Interviewer: The target is a type II toxin-antitoxin system HigB family toxin from Hymenobacter: MVIIKLQPLRDFIAAYPDARASLSQWITTVEQADWGTPNELKSVYPNASLVANDRVVFNISGNRYRLVVLIIYRVRTVFIRFIGPHSAYDQLDVATV

The starting binder is an antibody Fv: VH: QVQLKQSDAELVKPGASVKISCKASGYYLTSHTMHWVKQKPEQGLDWIGYIFYLLDFEKYNEKFKDKVTLTADKSSSTASMHLNSLTSEDSAVYFCKRGLGIFDYWGQGTTLTVSS VL: DILMTQSHKFMSTSVGDRVSITCKASQDVKGFLAWYQQKPGRSPKVLIYSASKRYTGVPDRFTGSGSGTDFTLTISNVQSEDLTDYFCQQFNPDGYTFGVGTKLELK

Co-folded model of the target and the binder:
């Protein structure tokens, strides 16, 4: 998969350094993946949440952080839509971010 | 074109240290993982680790954790692997590789010979 | 660590034959499996990724199959240039491991 605009994750790590290892591992897994369907993604990340409008929510560093992406499976592309603490995520409309 | 150019073969004595370099061109070194792989003559491949410059993160195979240090220099577009306390078991060909899986960009390999 | 076992270090075949090289993982690799070809003095070349997908420019005589822990590289209509070394690799983010390789030789 191709991940578009990694800078928000770098900025997040500057503010939350304990996310560095988890986000680096997430990036390496996604770059290596060739997911054509949500089911292929779920086989690797069974705890990821599939949400409306092709959003996927990942848990980062256990339950501390939520990562929301938009995935266009046909072109193998992943867009970063939100990264933040669980409390900030709870106030989010995930389908429209 | 993506190209990875590795430093020349090295002949070193036991107990020494060595630095093997991998110069990247045709892409931004900082935005992709750089992996290192060891191959002993007539043997399989061992994954050593990777460096991800953008996130200031390195991951090592536990087998190489105390042997190897990975660095990257943005200004020269060069990733480097430092091996310490060399023994004959470190004699191998070493490859740099951009990413794993769907990318097939390998350096040409650097032969290290550790001999007394 | 996930151990990758290639049960045959050497396999004998003839030009035009069909040969299958096997690779077994010690645990589920979630389809994160690649096959490489390596000629003497050269860097490895990826043949197959995601267990069954051919890399760009790889001839269709190379086929990857299997899932979970059991994987196979099949070479149909073996050519003389195919008589070289083949490695499997798993690339789970917790560790990356290779099989010891299988050398394909002329019978």
């Amino acid at each position: 998969m191709v991940i578009i605009k990694l800078q928000p994750l770098r900025d997040f790590i500057a503010a939350y350094p304990d996310a560095r290892a988890s986000l680096s591992q997430w990036i390496t897994t996604v770059e290596q993946a060739d997911w054509g369907t949500p089911n292929e993604l779920k086989s690797v990340y069974p705890n990821a949440s599939l949400v409306a409008n092709d959003r996927v929510v990942f848990n980062i560093s256990g339950n501390r952080y939520r990562l929301v992406v938009l995935i266009i499976y046909r072109v193998r592309t992943v867009f970063i839509r939100f990264i933040g603490p669980h409390s900030a995520y709870d106030q989010l409309d995930v389908a429209t971010v | 074109q993506v190209q990875l150019k590795q430093s020349d073969a090295e002949l070193v004595k036991p107990g020494a240290s060595v630095k093997i370099s991998c110069k990247a061109s045709g892409y931004y070194l900082t935005s992709h993982t750089m992996h290192w792989v060891k191959q002993k003559p007539e043997q399989g491949l061992d994954w050593i680790g990777y460096i991800f410059y953008l996130l200031d993160f390195e991951k090592y195979n536990e087998k190489f954790k105390d042997k190897v240090t990975l660095t990257a220099d943005k200004s020269s577009s060069t990733a480097s692997m430092h091996l310490n306390s060399l023994t004959s078991e470190d004699s191998a060909v070493y490859f740099c590789k951009r990413g794993l899986g769907i990318f097939d960009y390998w350096g040409q390999g650097t032969t290290l010979t550790v001999s007394s | 660590d996930i151990l990758m076992t290639q049960s045959h270090k050497f396999m004998s075949t003839s030009v035009g034959d069909r040969v299958s090289i096997t690779c077994k993982a010690s645990q589920d690799v979630k389809g994160f499996l690649a096959w490489y070809q390596q000629k003497p003095g050269r860097s490895p070349k990826v043949l197959i990724y995601s267990a069954s997908k051919r890399y760009t420019g790889v001839p269709d005589r190379f086929t990857g199959s299997g899932s979970g822990t059991d994987f196979t590289l099949t070479i149909s209509n073996v050519q003389s240039e195919d008589l070289t070394d083949y490695f499997c690799q798993q690339f789970n983010p917790d560790g990356y491991t290779f099989g010891v390789g299988t050398k394909l030789e002329l019978k």

Where do they meet?

Designer: Mostly along the target's helices. Heavy CDR-H2 covers target residues including Leu6, Ile13 and Ile27, while the light chain lies around Gln32 and Asp34. Binder residues are always marked heavy or light, all others are the target's, and numbering is sequential along each chain. Every structure and outcome here is a computed prediction, with nothing measured.

Interviewer: The first trial takes heavy Lys59 to Leu and light Lys53 to Asp. Does that raise binding?

Designer: It doesn't; predicted binding falls sharply, and no reliable pose emerges. Heavy Lys59 only grazes Gln25, but light Lys53 forms a salt bridge with Asp34. Putting an acid against that acid is the likelier problem.

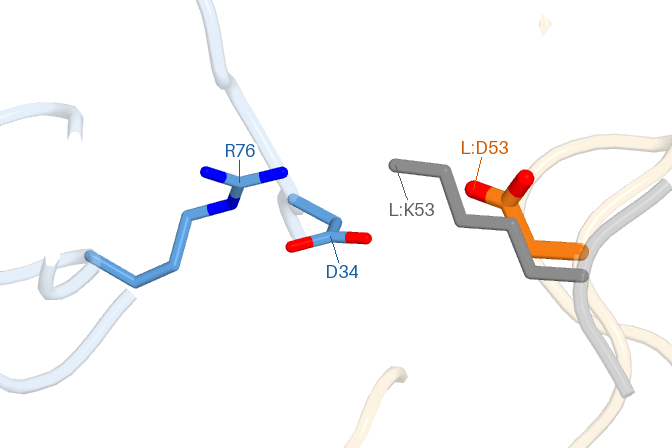
Light Lys53 to Asp beside Asp34 and Arg76, with the old side chain gray, the new one orange and target residues blue. Throughout, dashed lines are the polar contacts of just the one model drawn; only those that persist from model to model count as bonds in the text.

Interviewer: What do heavy Tyr53 to Leu and heavy Leu100 to Gly do?

Designer: They greatly enhance predicted binding, and this becomes the working design. Heavy position 53 has no steady contact either way. In CDR-H3, heavy Leu100 merely brushes Gln32, whereas glycine hydrogen-bonds through its backbone to Glu31, as heavy Thr33 now does too. Removing bulk may let both loops approach.

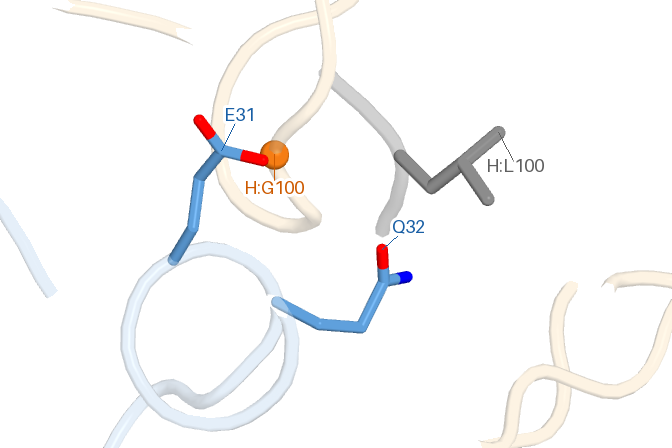
Heavy Leu100 to Gly near Glu31 and Gln32, with the old binder laid onto the new pose.

Interviewer: Are heavy Leu55 to Ile and heavy Gly101 to His harmful or helpful?

Designer: Neither; the prediction is roughly neutral, so they aren't kept. Heavy Leu55 nestles among Leu9, Arg10, Ile13, Leu23 and Ile27, while isoleucine rests against just Ile13 and Ser24. Histidine trades a backbone hydrogen bond with Glu31 for a bond to Gln32. Gains and losses may cancel.

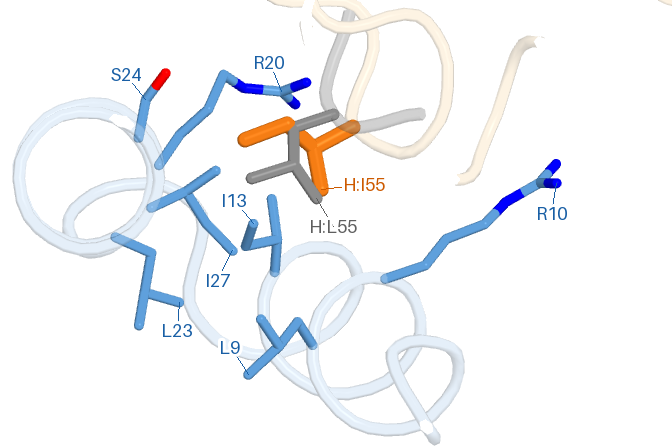
Heavy Leu55 to Ile among Leu9, Ile13, Ser24 and Ile27.

Interviewer: Is a variant with heavy Thr33 to Leu, heavy Gly101 to Asn and light Tyr96 to Phe worse than the working design?

Designer: Yes, far worse in the prediction. Both heavy mutations give up hydrogen bonds to Glu31, and light Phe96 lacks the hydroxyl that bonds to Gln32. New bonds from heavy Asn101 to Gln32 apparently can't compensate.

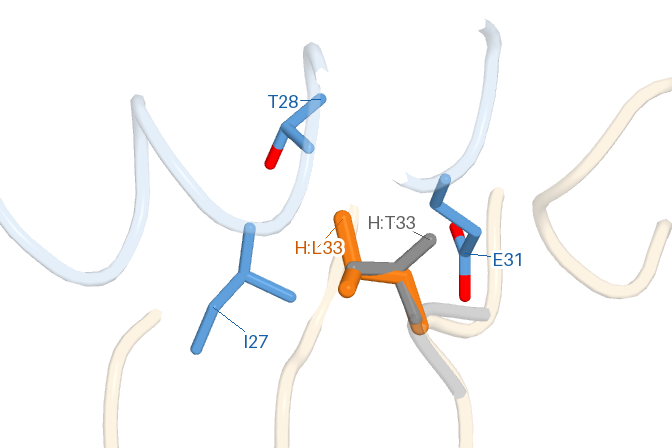
Heavy Thr33 to Leu beside Ile27, Thr28 and Glu31.

Interviewer: Do heavy Leu55 to Gln and heavy Gly99 to Asn give the target a stronger partner?

Designer: No, a much weaker one is predicted, with no dependable pose. Glutamine brings a polar amide into a largely hydrophobic patch, and asparagine may crowd Glu31, which heavy Gly99 only skims.

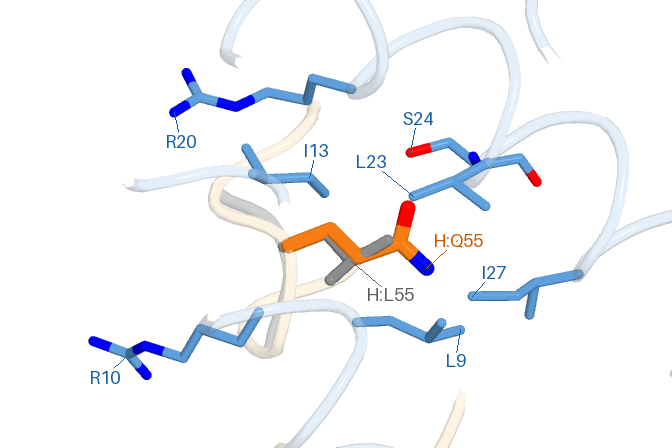
Heavy Leu55 to Gln, laid onto the earlier pose, near Leu9, Ile13 and Ile27.

Interviewer: Do heavy Thr33 to Tyr, heavy Leu55 to Asp and heavy Asp56 to Tyr raise binding?

Designer: They don't; modelled binding drops steeply and the pose is uncertain. Heavy Asp56 has little contact to lose. More plausibly, burying a charge at heavy position 55 is costly, or the ring replacing threonine disrupts bonding to Glu31.

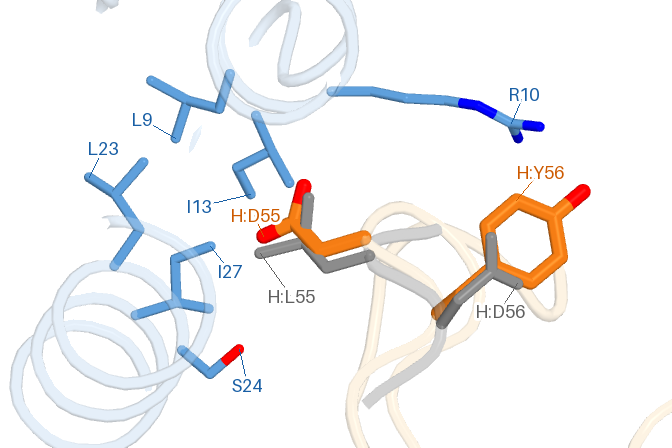
Heavy Leu55 to Asp and heavy Asp56 to Tyr, laid onto the earlier pose, near Arg10, Ile13 and Ile27.

Interviewer: Explain what heavy Leu55 to Asp, heavy Gly100 to Val and light Phe32 to Asn do.

Designer: They severely impair predicted binding, leaving no trustworthy pose. The trial removes the leucine from its patch, the glycine beside Glu31, and a ring lying against Thr29, Gln32, Ala33 and Val44. Any of these could matter.

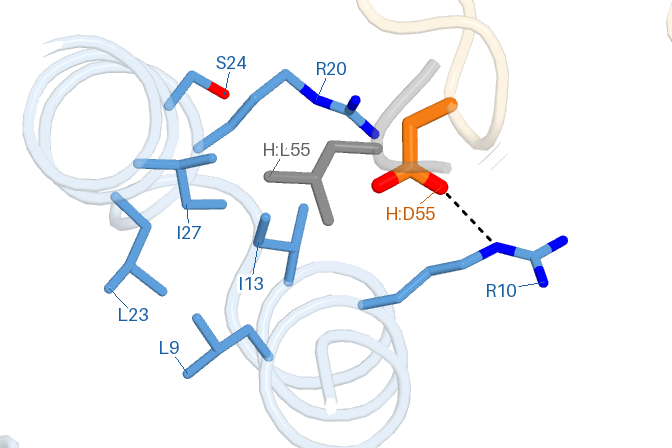
Heavy Leu55 to Asp among Leu9, Ile13, Leu23 and Ile27.

Interviewer: Are heavy Tyr50 to Phe and light Tyr49 to Asp harmful or helpful?

Designer: Very harmful, by prediction, and the binder can't be placed with confidence. Heavy Tyr50 leans on Thr28, while light Tyr49, in the framework, touches and hydrogen-bonds to Asp34. An aspartate there may repel Asp34, though the heavy chain's lost hydroxyl could also count.

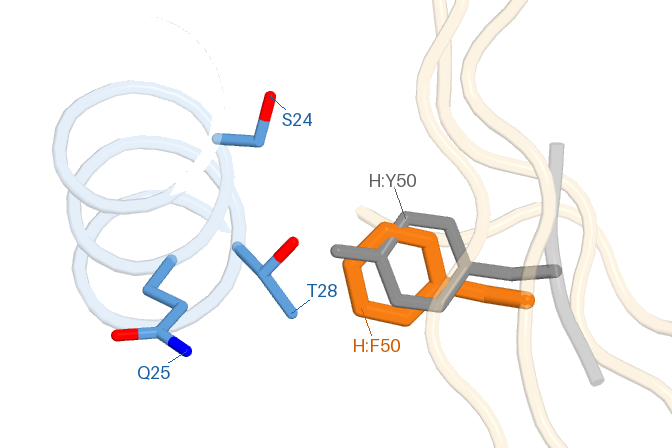
Heavy Tyr50 to Phe beside Ser24, Gln25 and Thr28.

Interviewer: Is the variant with heavy Leu54 to Tyr and heavy Gly100 to Asn worse at binding?

Designer: Yes, it's computed to be far worse. Tyrosine keeps the contacts with Leu6 and Arg10 and adds hydrogen bonds to Gln7. But heavy positions 100 and 33 both lose backbone bonds to Glu31, again suggesting that glycine allows a closer fit.

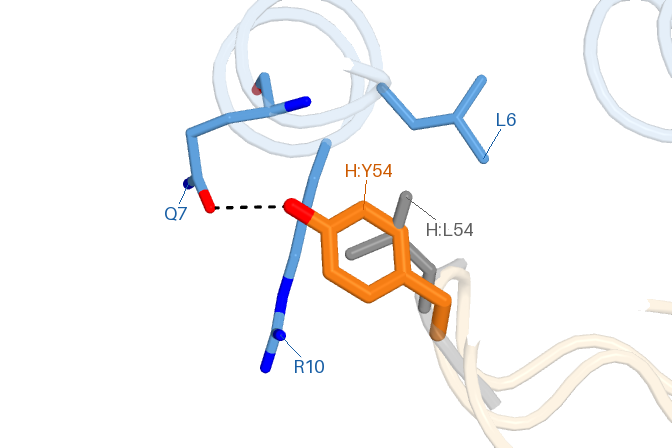
Heavy Leu54 to Tyr beside Leu6, Gln7 and Arg10.

Interviewer: Could heavy Asp56 to Glu and heavy Ile102 to Arg make a stronger partner?

Designer: Yes, a stronger one is predicted, and both join the working design. Heavy Asp56 hardly reaches Arg20, whereas the longer glutamate forms a salt bridge with Arg10. Heavy position 102 shifts its contact from Met1 and Asp34 to Arg76. Neither mutation can be credited alone.

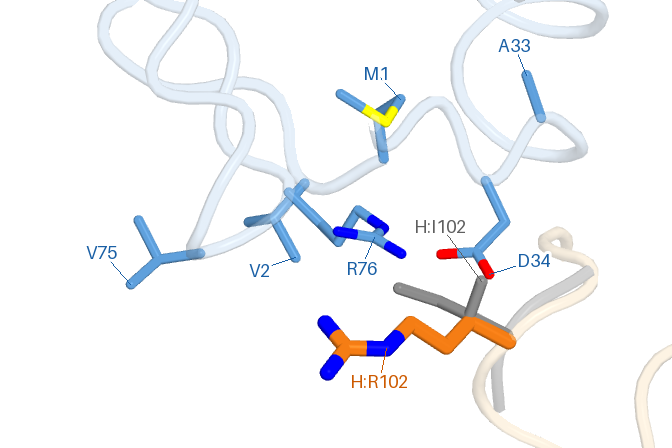
Heavy Ile102 to Arg near Met1, Asp34 and Arg76.

Interviewer: Say whether heavy Thr33 to Ser, heavy Phe52 to Leu and heavy Leu54 to Ile raise binding.

Designer: They do in the prediction, and all are carried forward. Serine preserves the hydrogen bonds to Glu31, leucine touches Ser24 as well as Ile27, and isoleucine holds on to Leu6 and Arg10. Some light-chain polar contacts disappear, so the contacts don't clearly explain the gain.

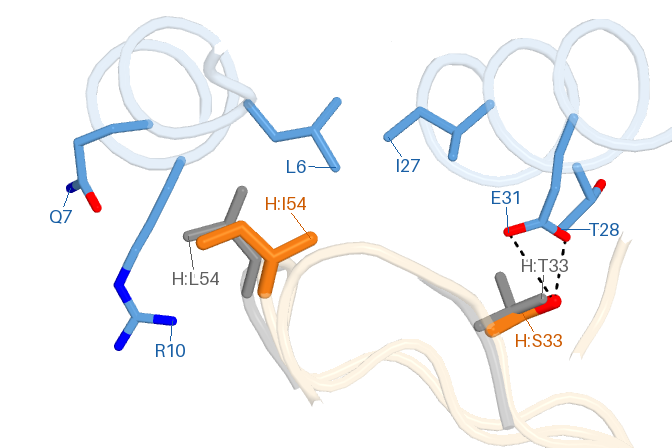
Heavy Leu54 to Ile and heavy Thr33 to Ser with Leu6, Arg10 and Glu31.

Interviewer: What do heavy Leu55 to Tyr and heavy Gly100 to Leu do?

Designer: They strongly impair modelled binding. Tyrosine retains most of the patch, losing Leu23 but bonding to the backbone of Leu6, and heavy Leu100 settles against Gln32. Those contacts hardly account for the drop; extra bulk at either position might.

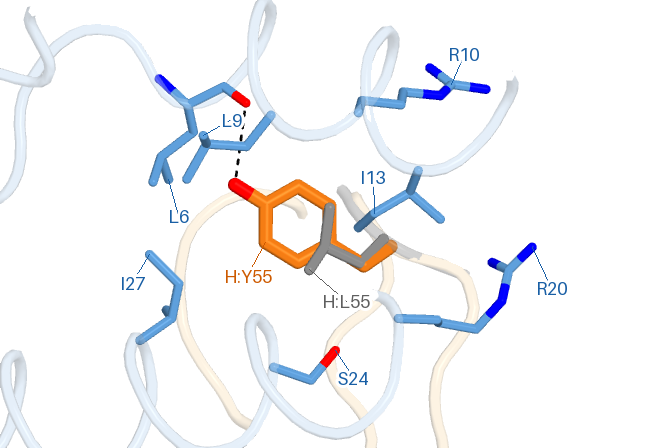
Heavy Leu55 to Tyr among Leu6, Leu9, Ile13 and Ile27.

Interviewer: Are heavy Tyr50 to His, heavy Leu55 to Gly and light Phe91 to Tyr harmful or helpful?

Designer: They're predicted to be very harmful. Histidine still meets Thr28, but glycine leaves the hydrophobic patch empty, and light position 91 loses Thr28 and Thr29, keeping only Gln32. Lost packing is the probable cause.

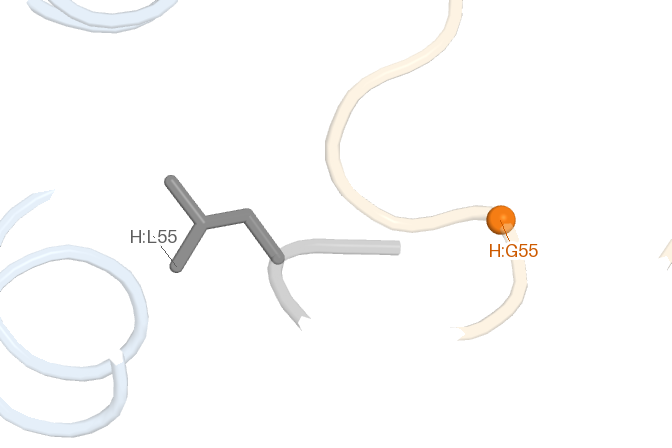
Heavy Leu55 to Gly, with the old binder laid onto the new pose.

Interviewer: Is a variant with heavy Thr30 to Ser, heavy His32 to Tyr and heavy Glu56 to Asp worse?

Designer: No, predicted binding is comparable, and the working design stays. Heavy position 30 remains marginal, and tyrosine gains contact with Glu31. Aspartate keeps the Arg10 salt bridge, so either acid seems to serve in this setting.

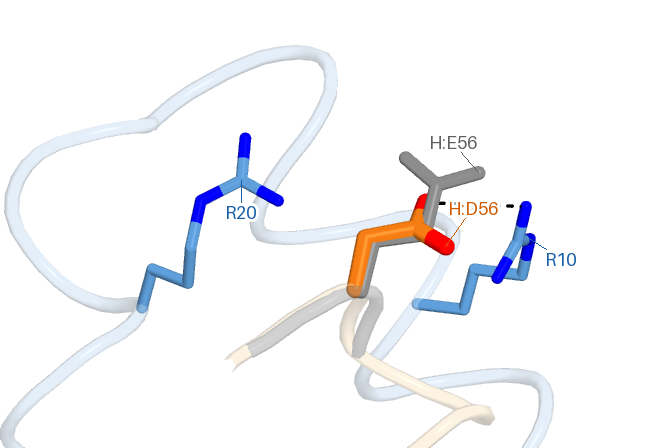
Heavy Glu56 to Asp beside Arg10 and Arg20.

Interviewer: Would heavy Leu55 to Asn and light Tyr96 to Glu give the target a stronger partner?

Designer: No, a far weaker one is expected, without a settled pose. Asparagine probably suits the hydrophobic patch poorly, and glutamate replaces the tyrosine that hydrogen-bonds to Gln32.

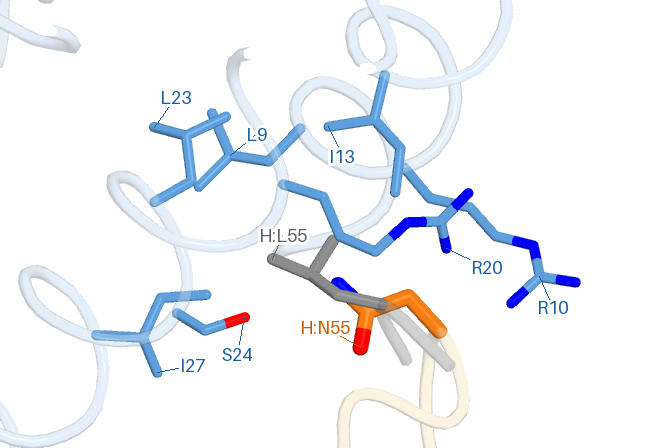
Heavy Leu55 to Asn, laid onto the earlier pose, near Leu9, Ile13 and Ile27.

Interviewer: Do heavy Ser33 to Asp and heavy Tyr50 to His raise binding?

Designer: They don't; they lower predicted binding. Serine's hydrogen bonds to Glu31 give way to a negative charge that probably repels it, and histidine scarcely reaches Thr28, where the tyrosine rests.

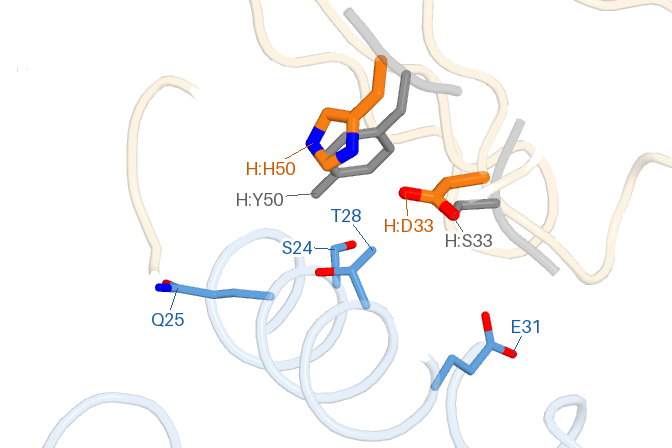
Heavy Ser33 to Asp and heavy Tyr50 to His near Thr28 and Glu31.

Interviewer: Which design comes out best overall?

Designer: The one carrying heavy Ser33, Leu52, Leu53, Ile54, Glu56, Gly100 and Arg102, with the light chain unchanged. Its interface is confidently modelled, and it's predicted to bind far better than the start: VH: QVQLKQSDAELVKPGASVKISCKASGYYLTSHSMHWVKQKPEQGLDWIGYILLILEFEKYNEKFKDKVTLTADKSSSTASMHLNSLTSEDSAVYFCKRGGGRFDYWGQGTTLTVSS VL: DILMTQSHKFMSTSVGDRVSITCKASQDVKGFLAWYQQKPGRSPKVLIYSASKRYTGVPDRFTGSGSGTDFTLTISNVQSEDLTDYFCQQFNPDGYTFGVGTKLELK

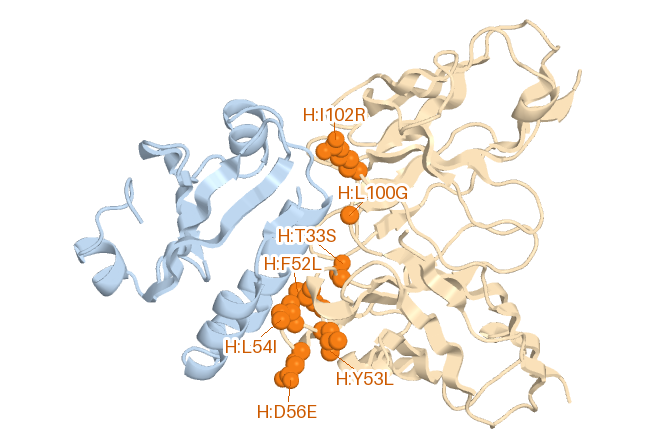
The whole final complex, with the target pale blue, the binder pale orange and side chains that differ from the start as orange spheres.

Interviewer: What does this target want from a binder?

Designer: The mutations come in groups, so single-position lessons are inferences. The predictions favor leucine, or perhaps isoleucine, at heavy position 55, against the patch around Ile13 and Ile27. Around it they favor hydrophobic side chains at heavy positions 52 and 54, and an acid at heavy 56 for Arg10. Near Glu31 they prefer serine or threonine at heavy 33 and glycine at heavy 100.

They also favor keeping the rings of heavy Tyr50 and light Phe32, Phe91 and Tyr96 along Thr28 to Gln32, with light Tyr49 and Lys53 at Asp34. They disfavor polar residues, tyrosine or glycine at heavy 55, bulk at heavy 33 or 100, and acids facing Glu31 or Asp34.